# Antibody Fv variants against a bacterial polymerase nucleotidyl transferase domain-containing protein

Target sequence: MLYDVLQEKRDLILKIADDHGIYNVRVFGSVARHEDGPTSDLDLLVEFEKDRSLFDLVRFKQEIEDILGIKVDVVTENAIHWGMKEDVVNGAIQL

Starting Fv, numbered sequentially along each chain: VH: EVQLVQSGAEVKKPGESLKISCKGSGYDFDRSNTGWVRQMPGKGLEWMGIIGYVLDEARYSPSFQGQVTISADKSITTAYLQWSSLKASDTAMYYCARREYDGGYRERELWGQGTLVTVSS VL: DIVMTQTPLSSPVTLGQPASISCRSSQSMNSLESLLRLSWLQQRPGQPPRLLIYEVSTRASGVPDRFSGSGAGTDFTLKISRVEAEDVGVYYCMQRVRGQLTFGGGTKVEIK

All structures and binding changes here are computational predictions, not laboratory measurements.

## Trial 1: VL L35I + VL R96Y

VL L35I + R96Y reduces predicted binding. Isoleucine loses the leucine's contact with target F55, and tyrosine only grazes target D66, where arginine had packed. Nearby VL R98 also loses its packing, so the cost may extend beyond the mutated residues.

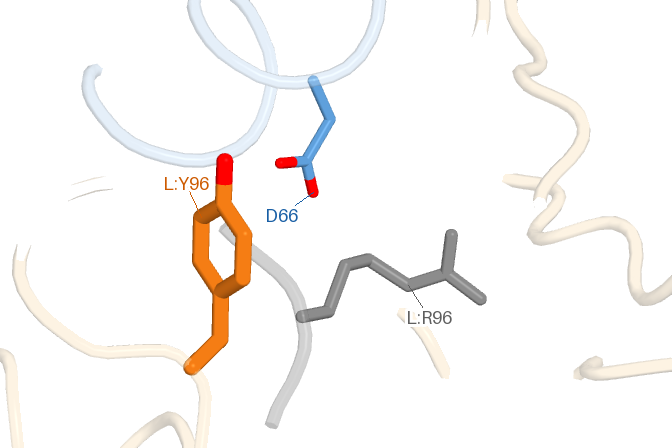
VL R96Y beside target D66, with the old side chain gray, the new one orange and the target blue. Each close-up shows one of several predicted models, with close polar atoms joined by dashes; the text counts only contacts that most of the models share.

## Trial 2: VH D30E + VH R59N

VH D30E + R59N ranks worse than the start. The longer VH E30 forms a salt bridge with target K9, while VH position 59 is peripheral with either side chain. These contacts do not explain the decline.

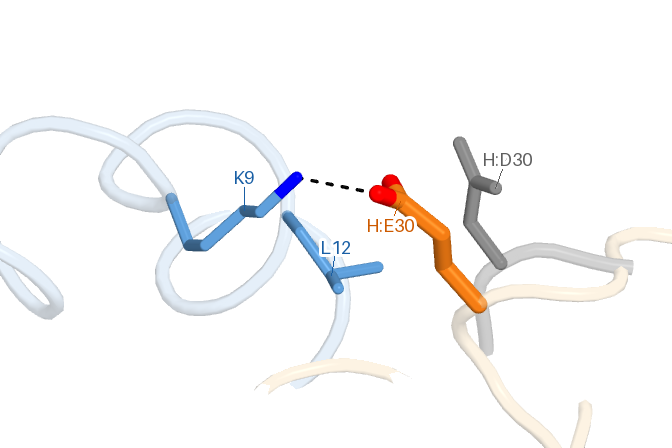
VH D30E with target K9 and L12.

## Trial 3: VH R99Y + VL L36N + VL R98K

VH R99Y + VL L36N + VL R98K is predicted to be deleterious. Tyrosine removes a salt bridge to target D66, and polar asparagine gives up the leucine's packing against target F55, V58 and R59. Lysine keeps target E65 and I70 but misses K71. Any of these losses could contribute.

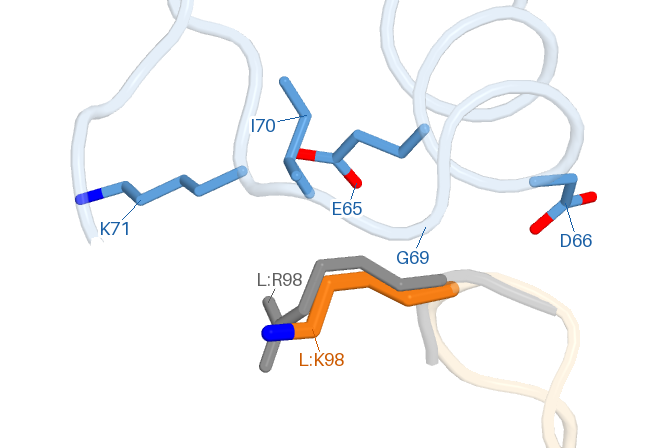
VL R98K with target E65, D66, G69, I70 and K71.

## Trial 4: VL L32F + VL R98G + VL G99D

With VL L32F + R98G + G99D, predicted binding is essentially unchanged, and the start is retained. Phenylalanine touches target F55 but loses L54 and V58, while VL positions 98 and 99 disengage. A new salt bridge from VL R96 to target D66 may help compensate.

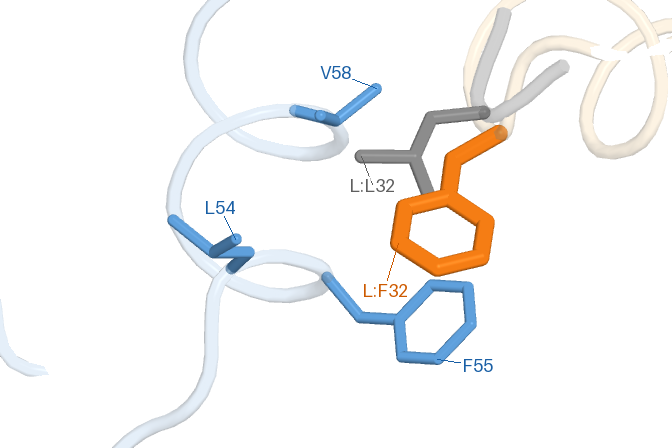
VL L32F with target L54, F55 and V58.

## Trial 5: VH G103E + VL L36Y + VL E55T

VH G103E + VL L36Y + VL E55T ranks far worse. The complex cannot be modelled reliably, so its contacts are unknown. Tyrosine may crowd the leucine's site at target F55 and V58, and neutral threonine cannot reproduce the glutamate's salt bridge to target R59.

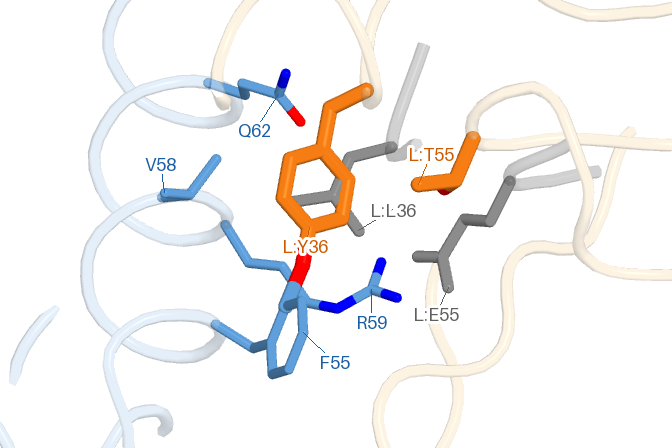
VL L36Y + E55T with target F55, V58, R59 and Q62.

## Trial 6: VL L35M + VL L36D

The VL L35M + L36D variant is predicted to bind more weakly. Methionine adds contacts with target V58 and Q62, but aspartate makes no lasting contact, and VL L32 loses target F55 and V58. A charge probably suits this hydrophobic patch poorly, echoing the asparagine in trial 3.

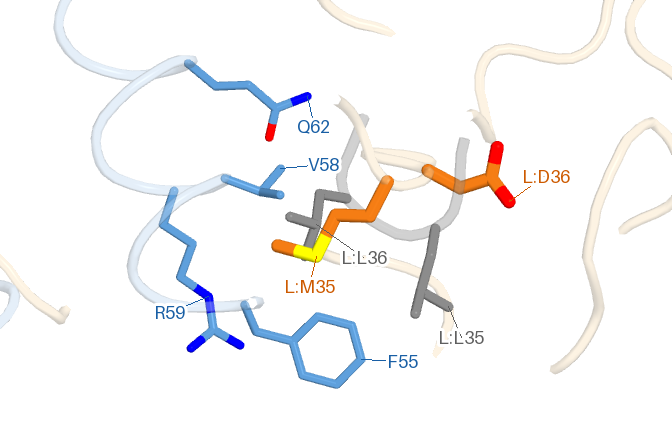
VL L35M + L36D with target F55, V58, R59 and Q62.

## Trial 7: VH D30E + VL E33D

VH D30E + VL E33D improves predicted binding and becomes the best design so far. The shorter VL D33 keeps the salt bridge to target K61, adding packing against V58 and hydrogen bonds to Q62. VH E30 only brushes target L12, as aspartate did. The contacts point toward VL D33, although neither mutation is tested alone.

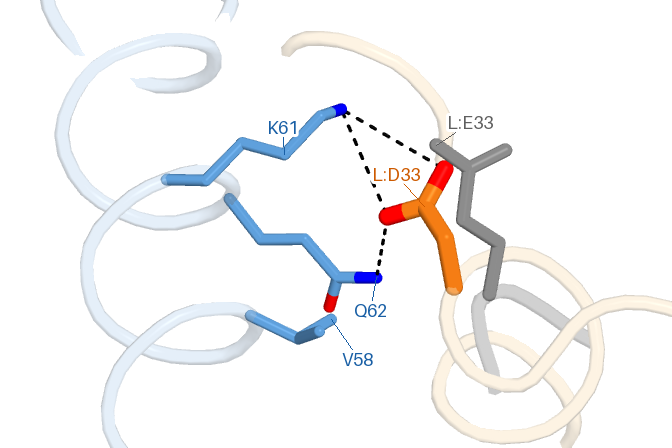
VL E33D with target V58, K61 and Q62.

## Trial 8: VH Y101R + VL V97D

VH Y101R + VL V97D ranks better, and both mutations are carried forward. Arginine trades the tyrosine's contacts with target E63 and D66 for packing against target R59, while aspartate sits near target E65. Each now faces a like charge, so the contacts offer no clear reason for the gain.

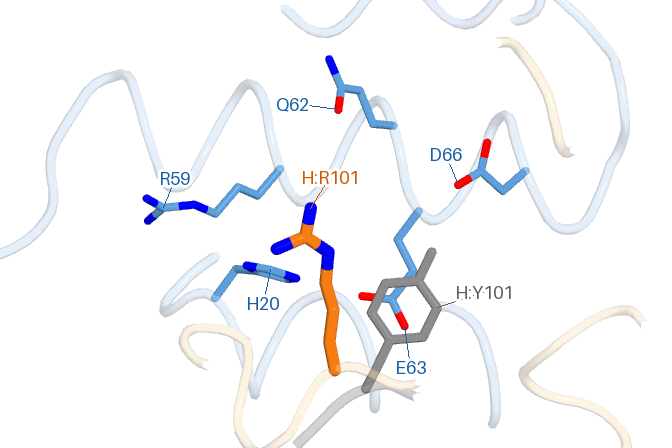
VH Y101R with target H20, R59, Q62, E63 and D66.

## Trial 9: VH R101Y + VH G103S + VH Y105G

Predicted binding is reduced by VH R101Y + G103S + Y105G. The restored tyrosine regains target E63 and D66, while VH positions 103 and 105 remain marginal. The reversal may undo part of the previous gain, or glycine may loosen CDR-H3.

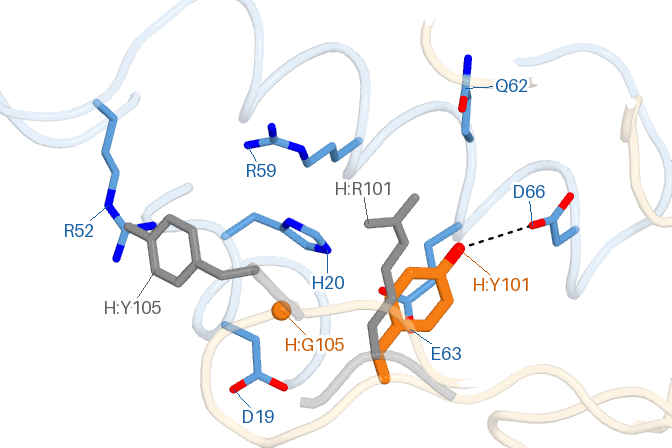
VH R101Y + Y105G with target residues including H20, R59, E63 and D66.

## Trial 10: VL L32M + VL D33S

VL L32M + D33S is predicted to be strongly deleterious. Methionine preserves the packing against target L54, F55 and V58. Serine still hydrogen-bonds to target Q62 but loses V58 and the salt bridge to K61, suggesting that hydrogen bonds alone cannot replace the acid.

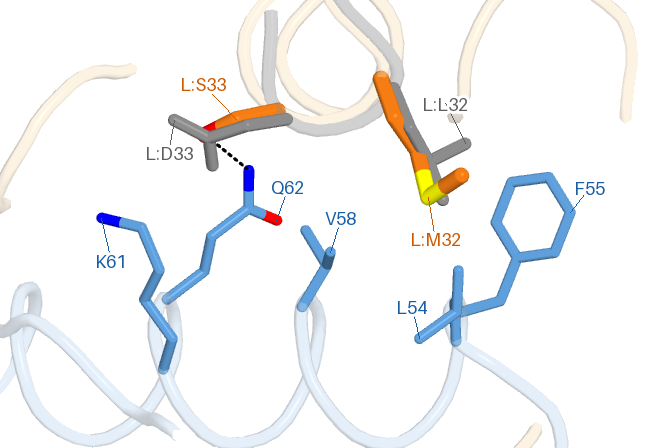
VL L32M + D33S with target L54, F55, V58, K61 and Q62.

## Trial 11: VH R31M + VH R101Y + VL E55W

With VH R31M + VH R101Y + VL E55W, the Fv is predicted to bind more tightly and becomes the best design so far. Methionine keeps the packing against target L12 and I16. It gives up salt bridges to target D19 and E63, but also removes a positive charge beside K15. VH Y101 now packs against target I16 and E63 and hydrogen-bonds to D19, while VH R99 pairs with target E63, so both acids find new partners.

VL W55 replaces a salt bridge with packing against target F55 and R59, a plausible fit because an indole can lie against both aromatic rings and arginine. No single mutation can take the credit.

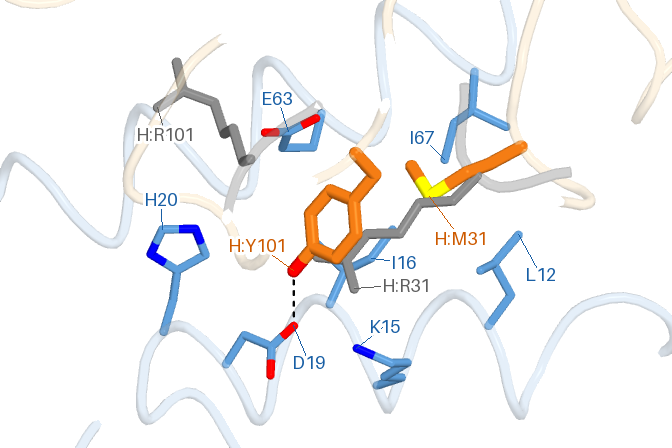
VH R31M + R101Y with target residues including L12, K15, I16, D19 and E63.

## Trial 12: VH Y101N + VH Y105W + VL R98K

VH Y101N + VH Y105W + VL R98K greatly reduces predicted binding and yields no dependable model of the complex. In the best design so far, VH Y105 packs against target H20 and F55 and hydrogen-bonds to R52 and D56. Tryptophan is bulkier and lacks the hydroxyl, while VH N101 may be too short to bridge target I16, D19 and E63.

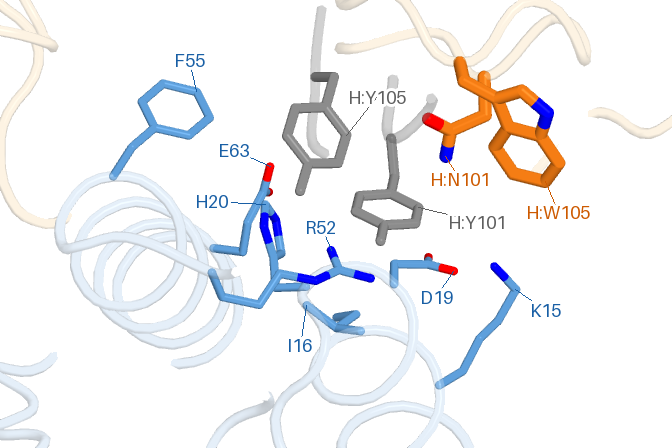
VH Y101N + Y105W laid onto the earlier design's pose, with target residues including I16, D19, H20, R52 and F55.

## Trial 13: VH N33F + VH L55M

VH N33F + L55M is predicted to be neutral and is not kept. Phenylalanine exchanges a hydrogen bond to the target D66 backbone for packing against I67, and VH R59 takes up a bond to that backbone. Methionine loses the leucine's contact with target V5. Gains and losses seem to balance.

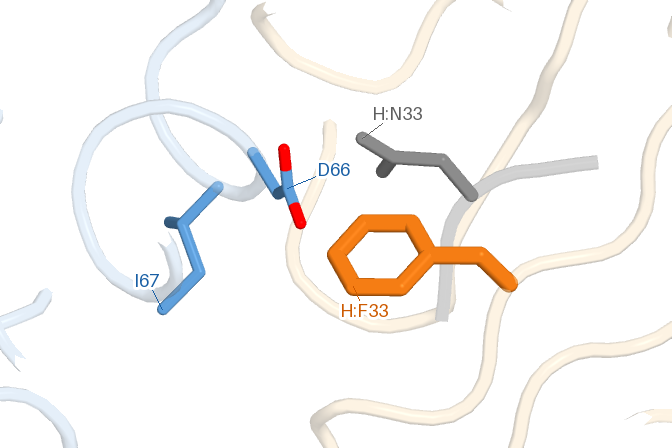
VH N33F with target D66 and I67.

## Trial 14: VL D33E + VL R98K

VL D33E + R98K ranks worse. Glutamate retains the salt bridge to target K61 but loses a hydrogen bond to Q62 and approaches the like-charged E65. Lysine keeps most of the arginine's contacts, except target E65. Together with trial 7, this suggests a preference for the shorter acid at VL position 33.

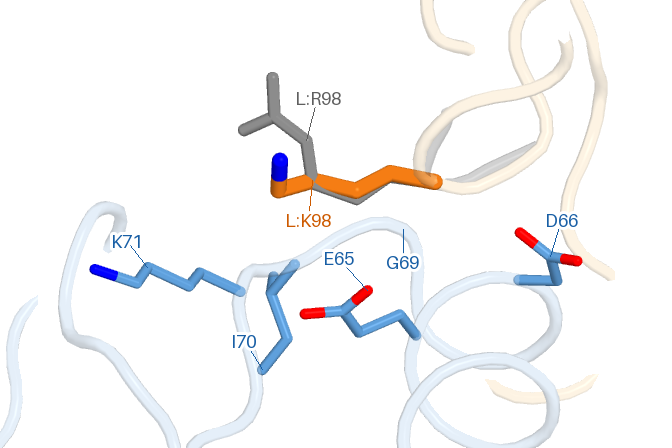
VL R98K beside target E65, D66, G69, I70 and K71.

## Trial 15: VL L32V + VL L36W + VL D97R

The VL L32V + L36W + D97R variant is predicted to bind much more weakly. Its placement is uncertain, so explanations are tentative. Both leucines had packed against target F55 and V58, where valine may fall short and tryptophan may clash. Arginine should suit nearby target E65, but it does not rescue the combination.

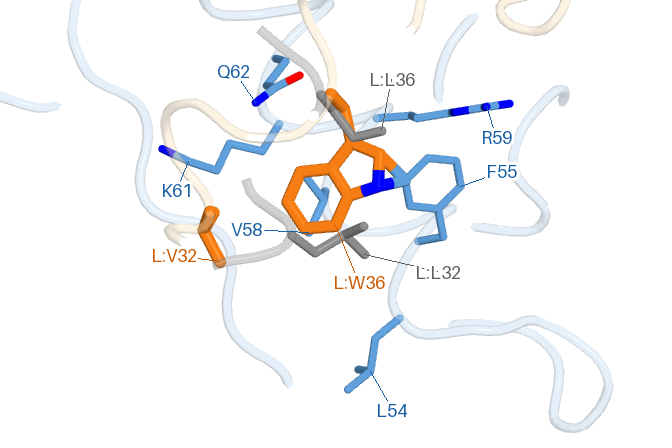
VL L32V + L36W with target residues including L54, F55, V58 and R59.

## Trial 16: VH V54D + VH Y105K + VL G99P

VH V54D + VH Y105K + VL G99P ranks far worse, again without a reliable placement. Aspartate puts a charge where valine met target K9 and I67, and lysine replaces an aromatic ring with a positive charge near target R52. Proline could distort the backbone that hydrogen-bonded to target D66. Each is a possible cause.

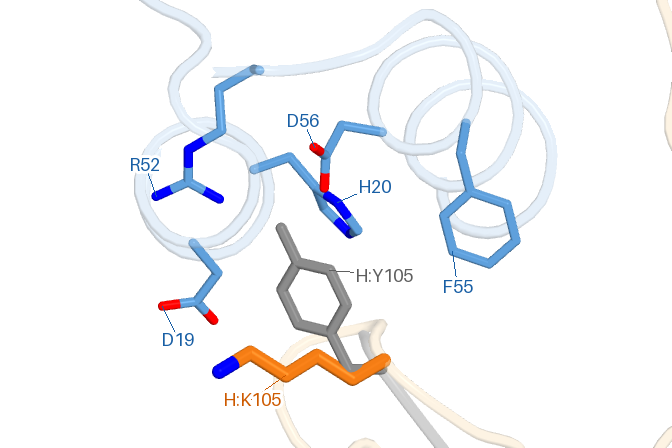
VH Y105K with target D19, H20, R52, F55 and D56.

## The final design and what the target favors

The best design overall comes from trial 11 and ranks far better than the start, with a confidently predicted interface. It carries VH D30E + R31M and VL E33D + E55W + V97D, with VH position 101 back at tyrosine.

Final sequence: VH: EVQLVQSGAEVKKPGESLKISCKGSGYDFEMSNTGWVRQMPGKGLEWMGIIGYVLDEARYSPSFQGQVTISADKSITTAYLQWSSLKASDTAMYYCARREYDGGYRERELWGQGTLVTVSS VL: DIVMTQTPLSSPVTLGQPASISCRSSQSMNSLDSLLRLSWLQQRPGQPPRLLIYWVSTRASGVPDRFSGSGAGTDFTLKISRVEAEDVGVYYCMQRDRGQLTFGGGTKVEIK

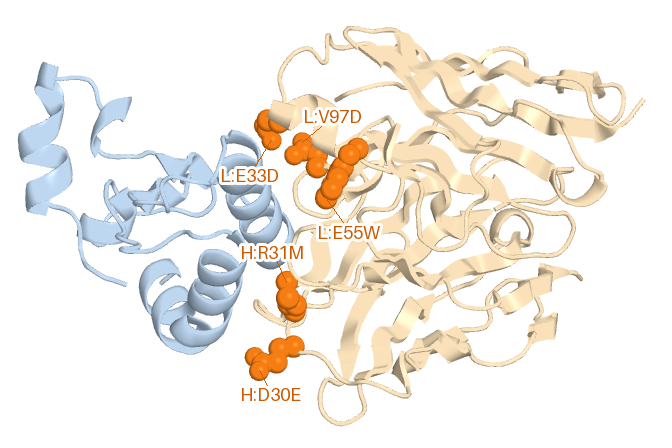
The final complex, with the target pale blue, the binder pale orange and side chains that differ from the start as orange spheres.

Because every trial combines mutations, preferences at single positions are inferences. On VL, the predictions favor leucines at 32 and 36 against target F55 and V58, with tryptophan at 55 covering target F55 and R59. They also favor aspartate at VL 33, which reaches both target K61 and Q62.

On VH, they favor hydrophobic side chains at 31 and 54, facing target L12 and I16, and target I67, respectively. VH R99 pairs with target E63 and D66, and VH Y105 combines packing with hydrogen bonds. VH position 101 appears to depend on its neighbors, since arginine and tyrosine each feature in an improvement.

The predictions disfavor combinations that put polar or bulky aromatic residues at VL 36, remove the acid at VL 33, or replace VH Y105.